# Designing a minibinder against a DUF4351 domain-containing protein

The target is a DUF4351 domain-containing protein from Lutispora sp.

Target sequence: MEMLKKISADEELREKYAAREKARLDAISSLKFAEMKGMEKGKAEGRAEGRAEGKAEGRAELLIRLLSKKFGVLPTPLEDSIRNAALPVLDLLAENIFELNSIDEVIRLIDENK

Starting binder: SEMIETVLEMAKETREMAKAGNIKEAKKKAREALKLARKTGDPDVIKSILILLVAVFILSDEGDDEEAEALIKELN

Modelled complex:
Amino acid sequence: MEMLKKISADEELREKYAAREKARLDAISSLKFAEMKGMEKGKAEGRAEGRAEGKAEGRAELLIRLLSKKFGVLPTPLEDSIRNAALPVLDLLAENIFELNSIDEVIRLIDENK
Amino acid sequence: SEMIETVLEMAKETREMAKAGNIKEAKKKAREALKLARKTGDPDVIKSILILLVAVFILSDEGDDEEAEALIKELN
């Protein structure tokens, strides 16, 4: 009786963990799809200004993914700040990625260089 | 380890080149650093250099986004 209850509890925990991992992977896939659509919109405009806007959108999405790999899940306000950042701020983030050791430092760099 | 110290020095050089706008040379140095980092077998060193190389590709105007995405997938 007791061993069967422990096995059943372990199966429930594993099922919960698998569901969380699937939801995480689905969210990542959705972000990647939205990222591709943003790049296509920039290219479809076909002008120098449209290319610059698409370039910033592409860099922002890649930076968000990179920072997520380095620091884990990013606060939504930080993701929004990166998406709205101008190219010079995005480039500064990339240039200093090795020296950034926390989400707070990323936020501070963006705020100080707006 | 001397190998790890060499990798970290190459990473410093890469960052200096990138900040100076010398992205072509930064990419070359970062690729060399990654090869050496993988030889160390140290997962923290490898991850650090992968992050650096992706950052250099993000800075590049040469259409390196596909390479950046492939390297990001390696980061797990």

All structures and binding changes here come from computer prediction, not from laboratory measurement.

## Binder helices 3 and 1

What does A55F do in helix 3 of the binder?

Prediction: It is expected to reduce affinity sharply. A55 rests against target A94, and with phenylalanine there the binder has no reliable pose. The site probably lacks room for a ring.

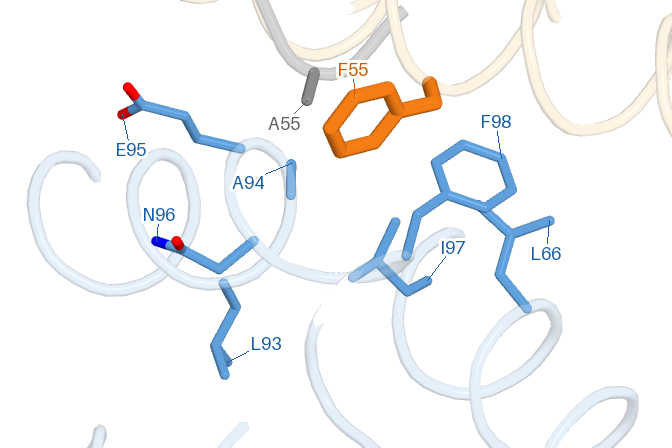
A55F near target A94, I97 and F98, with the old side chain gray, the new one orange and target residues blue. The close-ups each come from a single predicted structure, whose polar contacts are dashed; a bond that most other predictions lack is treated as absent in the text.

How does K47R, earlier in the same helix, affect binding?

Prediction: This mutation is expected to enhance affinity. Lysine only grazes target K69, whereas arginine hydrogen-bonds to its backbone. Arginine keeps the positive charge but offers longer reach and more donors, which may explain the gain. This mutant becomes the running best.

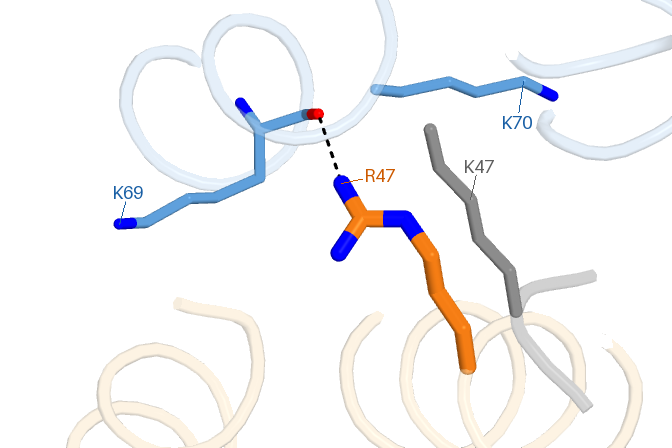
K47R beside target K69 and K70.

What happens with R15Q in helix 1?

Prediction: The change is expected to help. In the running best, R15 simply lies against target F98. Glutamine keeps that contact, adds packing on E99, and hydrogen-bonds to both E99 and the F98 backbone. Its amide seems well placed for these polar groups, and R15Q is carried forward with K47R.

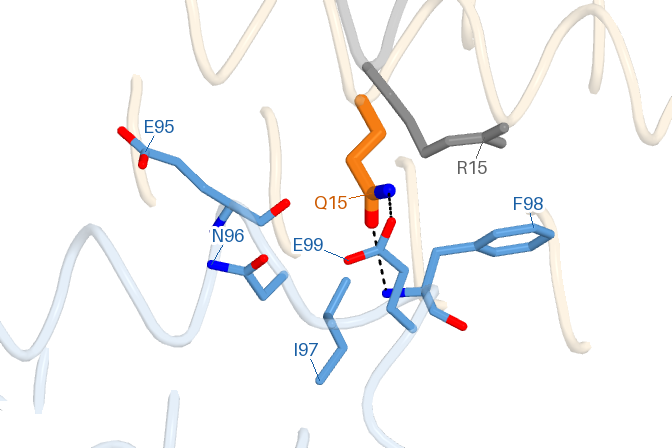
R15Q with target residues E95 to E99.

What is the effect of F57L in helix 3?

Prediction: Affinity is expected to rise. Neither side chain makes lasting contact with the target, but binder I72 now reaches target L66. The smaller residue may let the binder's helices settle differently, an indirect effect at most. F57L joins the running best.

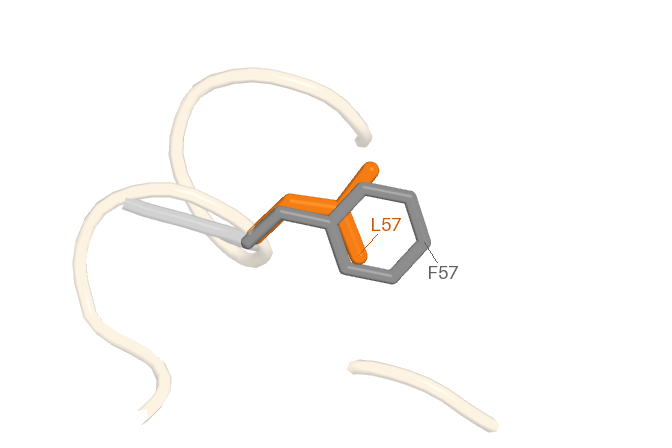
F57L, with no target residue close enough to be drawn.

How does the neighbouring mutation I58R fare?

Prediction: A large loss of affinity is expected. I58 nestles against target R59, L62 and L63, with a backbone hydrogen bond to R59. The arginine mutant has no dependable placement, plausibly because it puts a positive charge against leucines and beside another arginine.

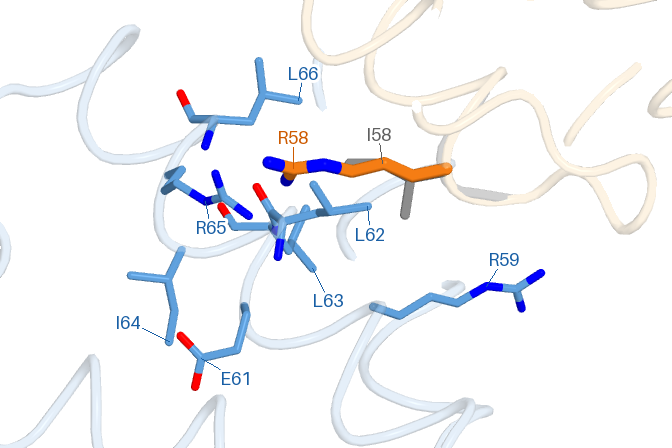
I58R laid onto the earlier design's pose, near target R59, L62 and L63.

What about I51N, on the same face of helix 3?

Prediction: It is expected to hurt badly. Isoleucine covers target L66 and K70, while asparagine touches only L66. The bond from binder R47 to target K69 also disappears, as does the contact of binder I72 with target L66. A small polar amide is probably a poor partner for this greasy surface.

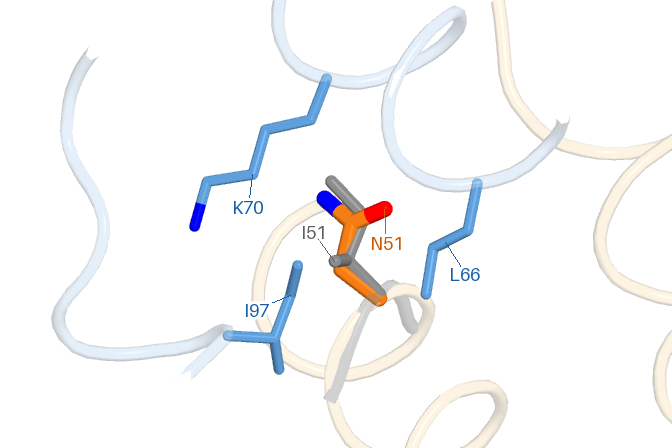
I51N with target L66, K70 and I97.

## Helix 4 and the patch from target D91 to E99

What follows from L75F at the end of the binder's helix 4?

Prediction: The mutation is expected to reduce affinity. Leucine leans on target K69, and phenylalanine touches L66 as well. However, the pose shifts and binder I72 loses its hold on L66, so the ring may be displacing existing packing instead of adding to it.

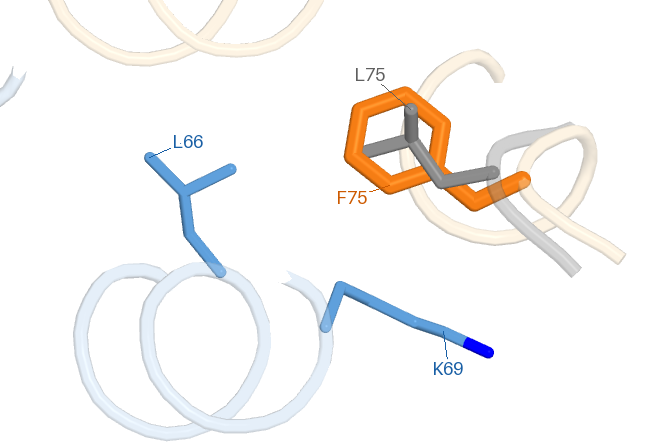
L75F beside target L66 and K69.

How does the binder respond to Q15N?

Prediction: Affinity is expected to fall steeply. The glutamine packs and hydrogen-bonds at target F98 and E99, but the asparagine mutant cannot be placed with confidence. The same amide on a chain one carbon shorter may fall short of those partners.

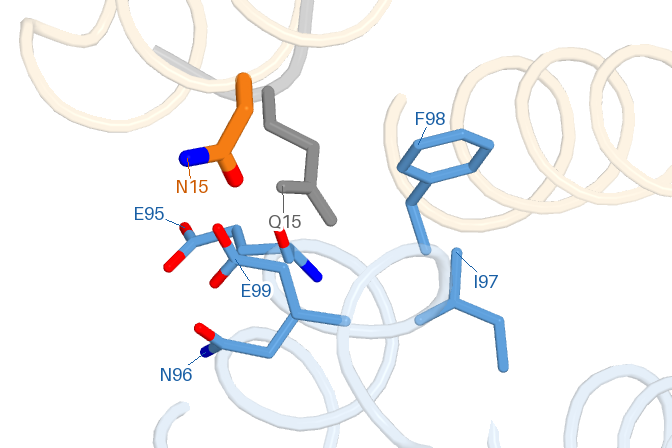
Q15N laid onto the earlier design's pose, with target E95 to E99.

What does L59F do at the end of helix 3?

Prediction: This is expected to hurt a great deal. Binder L59 sits against target D91, A94 and E95, and its backbone bonds to target R59. Phenylalanine keeps only D91. Binder I51 gains target I97, but binder I72 comes away from target L66 and K69. The rigid ring apparently fits less well than leucine.

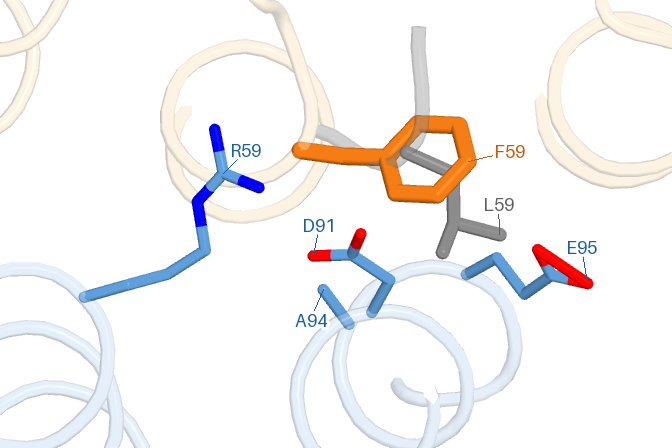
L59F with target R59, D91, A94 and E95.

How does Q15Y compare with the running best?

Prediction: It is expected to reduce affinity greatly. Tyrosine still packs on target F98 and E99 and bonds to E99, but its backbone partner is E95 instead of F98. Binder A11, I51 and I72 lose touch with target F98, K70 and L66 respectively, despite new packing on target I97 and L62. Accommodating the ring may disturb the wider interface.

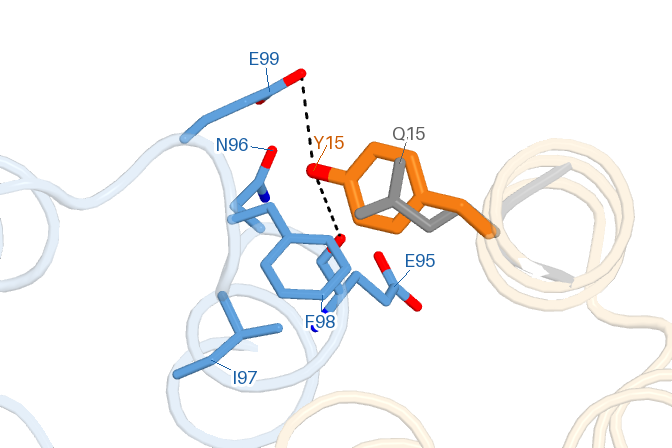
Q15Y with target E95 to E99, the old binder laid onto the new pose.

## The binder's tail and the surroundings of target F98

What comes of N76Q at the binder's last residue?

Prediction: Affinity is expected to stay about the same. Asparagine just brushes target K69, and glutamine has no persistent contact, so there seems little at stake here. The mutation is not kept.

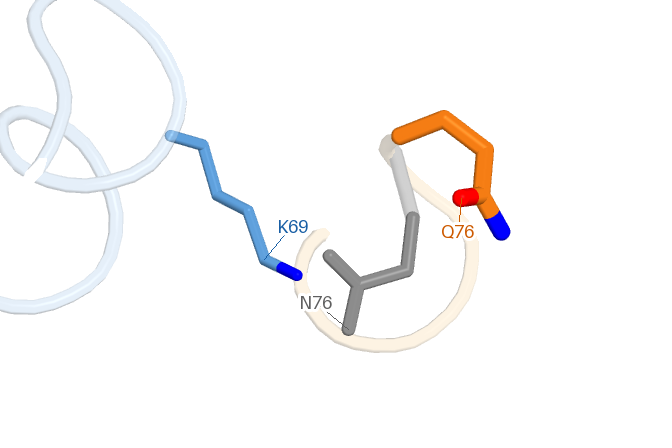
N76Q near target K69.

What happens with A55K in helix 3?

Prediction: The mutation is expected to hurt severely. In the running best, alanine fits against target A94 and I97. Lysine leaves A94, packs on E95, I97 and F98, and bonds to the E95 backbone. The pose moves, costing binder A11 its contact with F98 and binder Q15 its F98 backbone bond and E99 packing. As with phenylalanine, size is the likely problem.

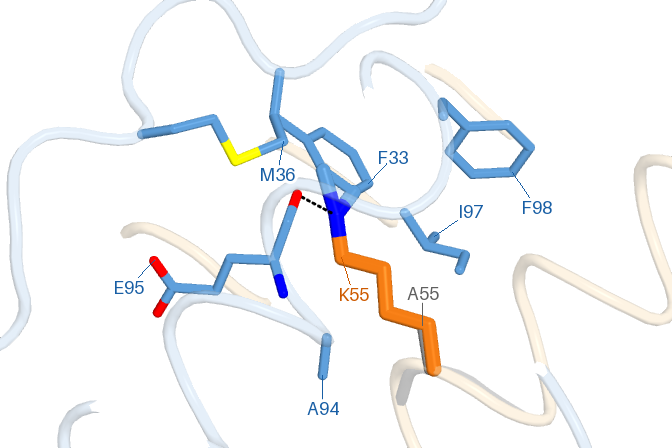
A55K with target A94, E95, I97 and F98, the old binder laid onto the new pose.

How does I49M, also in helix 3, affect binding?

Prediction: No real change is expected. Methionine makes fuller contact with target F98 than isoleucine does, while binder S48 and I51 pick up target F98 and I97. In exchange, binder A11 leaves F98, and binder Q15 loses its E99 packing and switches its backbone partner from F98 to E95. Gains and losses seem to cancel, and the running best stands.

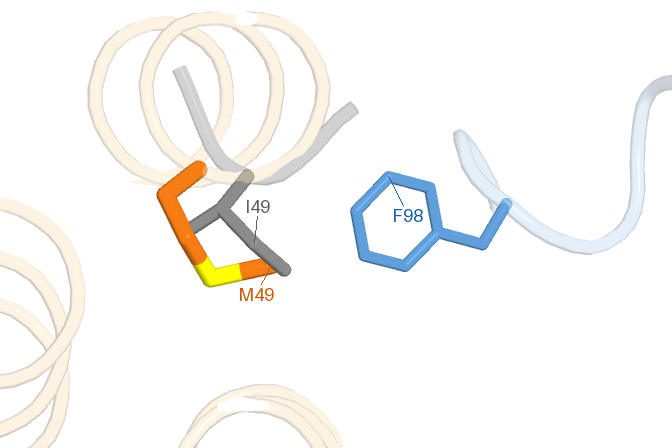
I49M beside target F98.

What is the effect of Q15I in helix 1?

Prediction: It is expected to reduce affinity. Isoleucine still touches target F98, but its side chain cannot form glutamine's hydrogen bonds, and it loses E99. Binder A11, I51 and I72 also shed contacts, although binder A68 gains target L62. Packing on F98 alone appears insufficient to match glutamine.

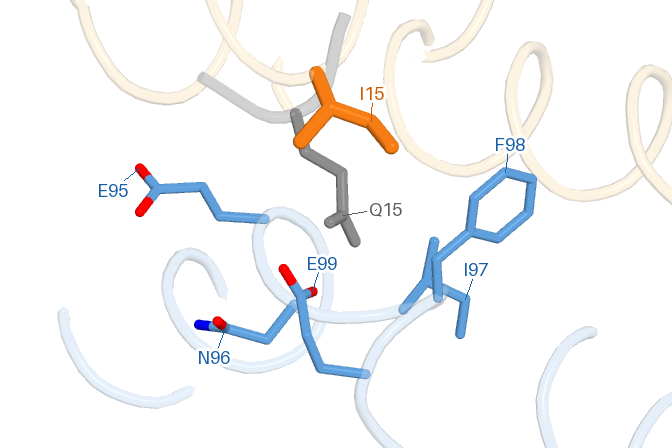
Q15I with target E95 to E99.

## Helix 3 and the loop after it

What does the charge reversal D44K do near the start of helix 3?

Prediction: It is expected to neither help nor hurt. Neither aspartate nor lysine engages the target consistently, which probably explains why the charge matters so little. The running best keeps D44.

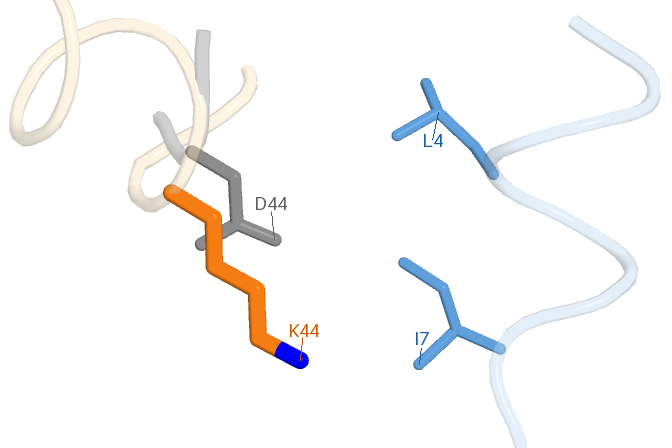
D44K with target L4 and I7.

How does A55R fare?

Prediction: A major drop in affinity is expected. Alanine's snug contact with target A94 and I97 gives way to a complex with no trustworthy pose. Phenylalanine, lysine and arginine all exceed alanine in size, which suggests that space, more than charge, limits this position.

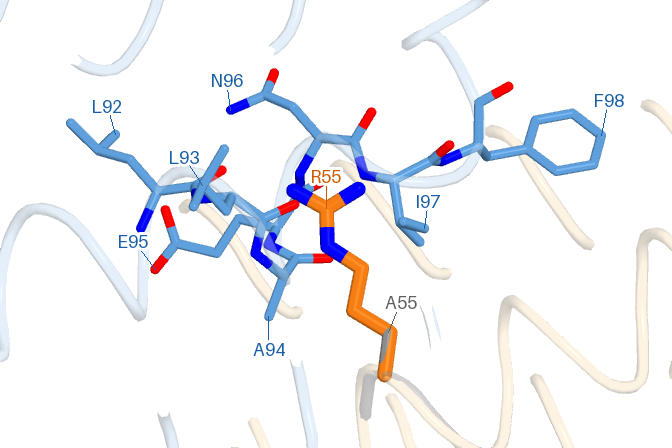
A55R laid onto the earlier design's pose, near target A94, I97 and F98.

What happens with S60D in the loop after helix 3?

Prediction: Affinity is expected to remain essentially unchanged. Serine makes a backbone hydrogen bond with target R59, while aspartate hardly touches that residue despite its opposite charge. Binder L59 loses its bond to target R59, binder E69 its salt bridge with target R65, and binder I72 its contact with target L66. The contacts do not explain why these losses cost so little. The mutation is not adopted.

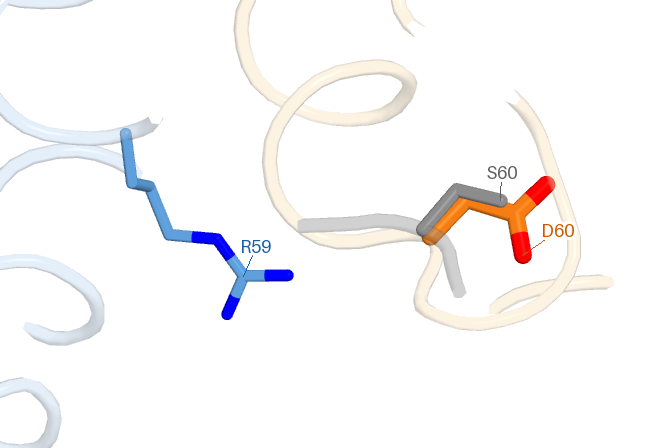
S60D beside target R59.

## The complete interface

The best design overall combines K47R, R15Q and F57L. Its predicted affinity is far higher than that of the starting binder, and its interface is modelled with confidence.

Final binder: SEMIETVLEMAKETQEMAKAGNIKEAKKKAREALKLARKTGDPDVIRSILILLVAVLILSDEGDDEEAEALIKELN

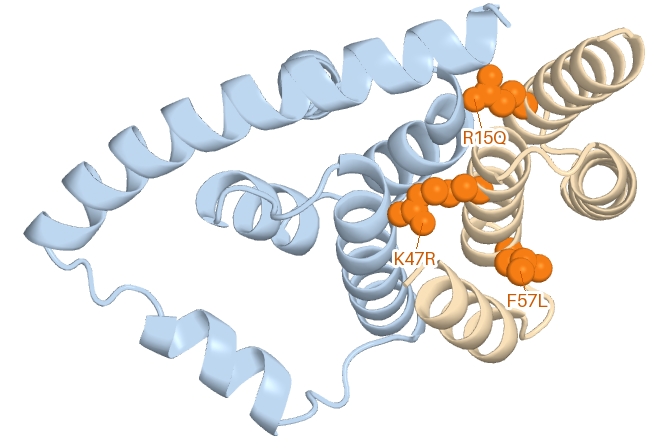
The whole final complex, with the target pale blue, the binder pale orange and side chains that differ from the start as orange spheres.

## What this target wants

The predictions favor a closely fitted, nonpolar face on binder helix 3. I51, V54 and I58 cover target L62, L63 and L66, while A55 and L59 meet the region around target A94. Position 55 appears to need a very small side chain, and positions 51, 58 and 59 do best with their branched aliphatic ones. Helix 4 extends this surface through I72 and L75, near target K69.

Around that core, the predictions favor well-placed polar groups. Glutamine at binder position 15 reaches target F98 and E99 and outperforms arginine, asparagine, tyrosine and isoleucine. Arginine at position 47 reaches the target K69 backbone. Salt bridges link binder K19 to target E99, binder D61 to target K55 and R59, and binder E69 to target R65, though none of these binder residues is tested by mutation. Away from direct contact, leucine is preferred to phenylalanine at position 57, and the changes tried at 44, 49, 60 and 76 make little difference.

The predictions argue against bulk at binder position 55, asparagine at 51, arginine at 58, and aromatic rings at 15, 59 and 75. A larger side chain that adds local contacts is often disfavored when it disturbs the fit elsewhere.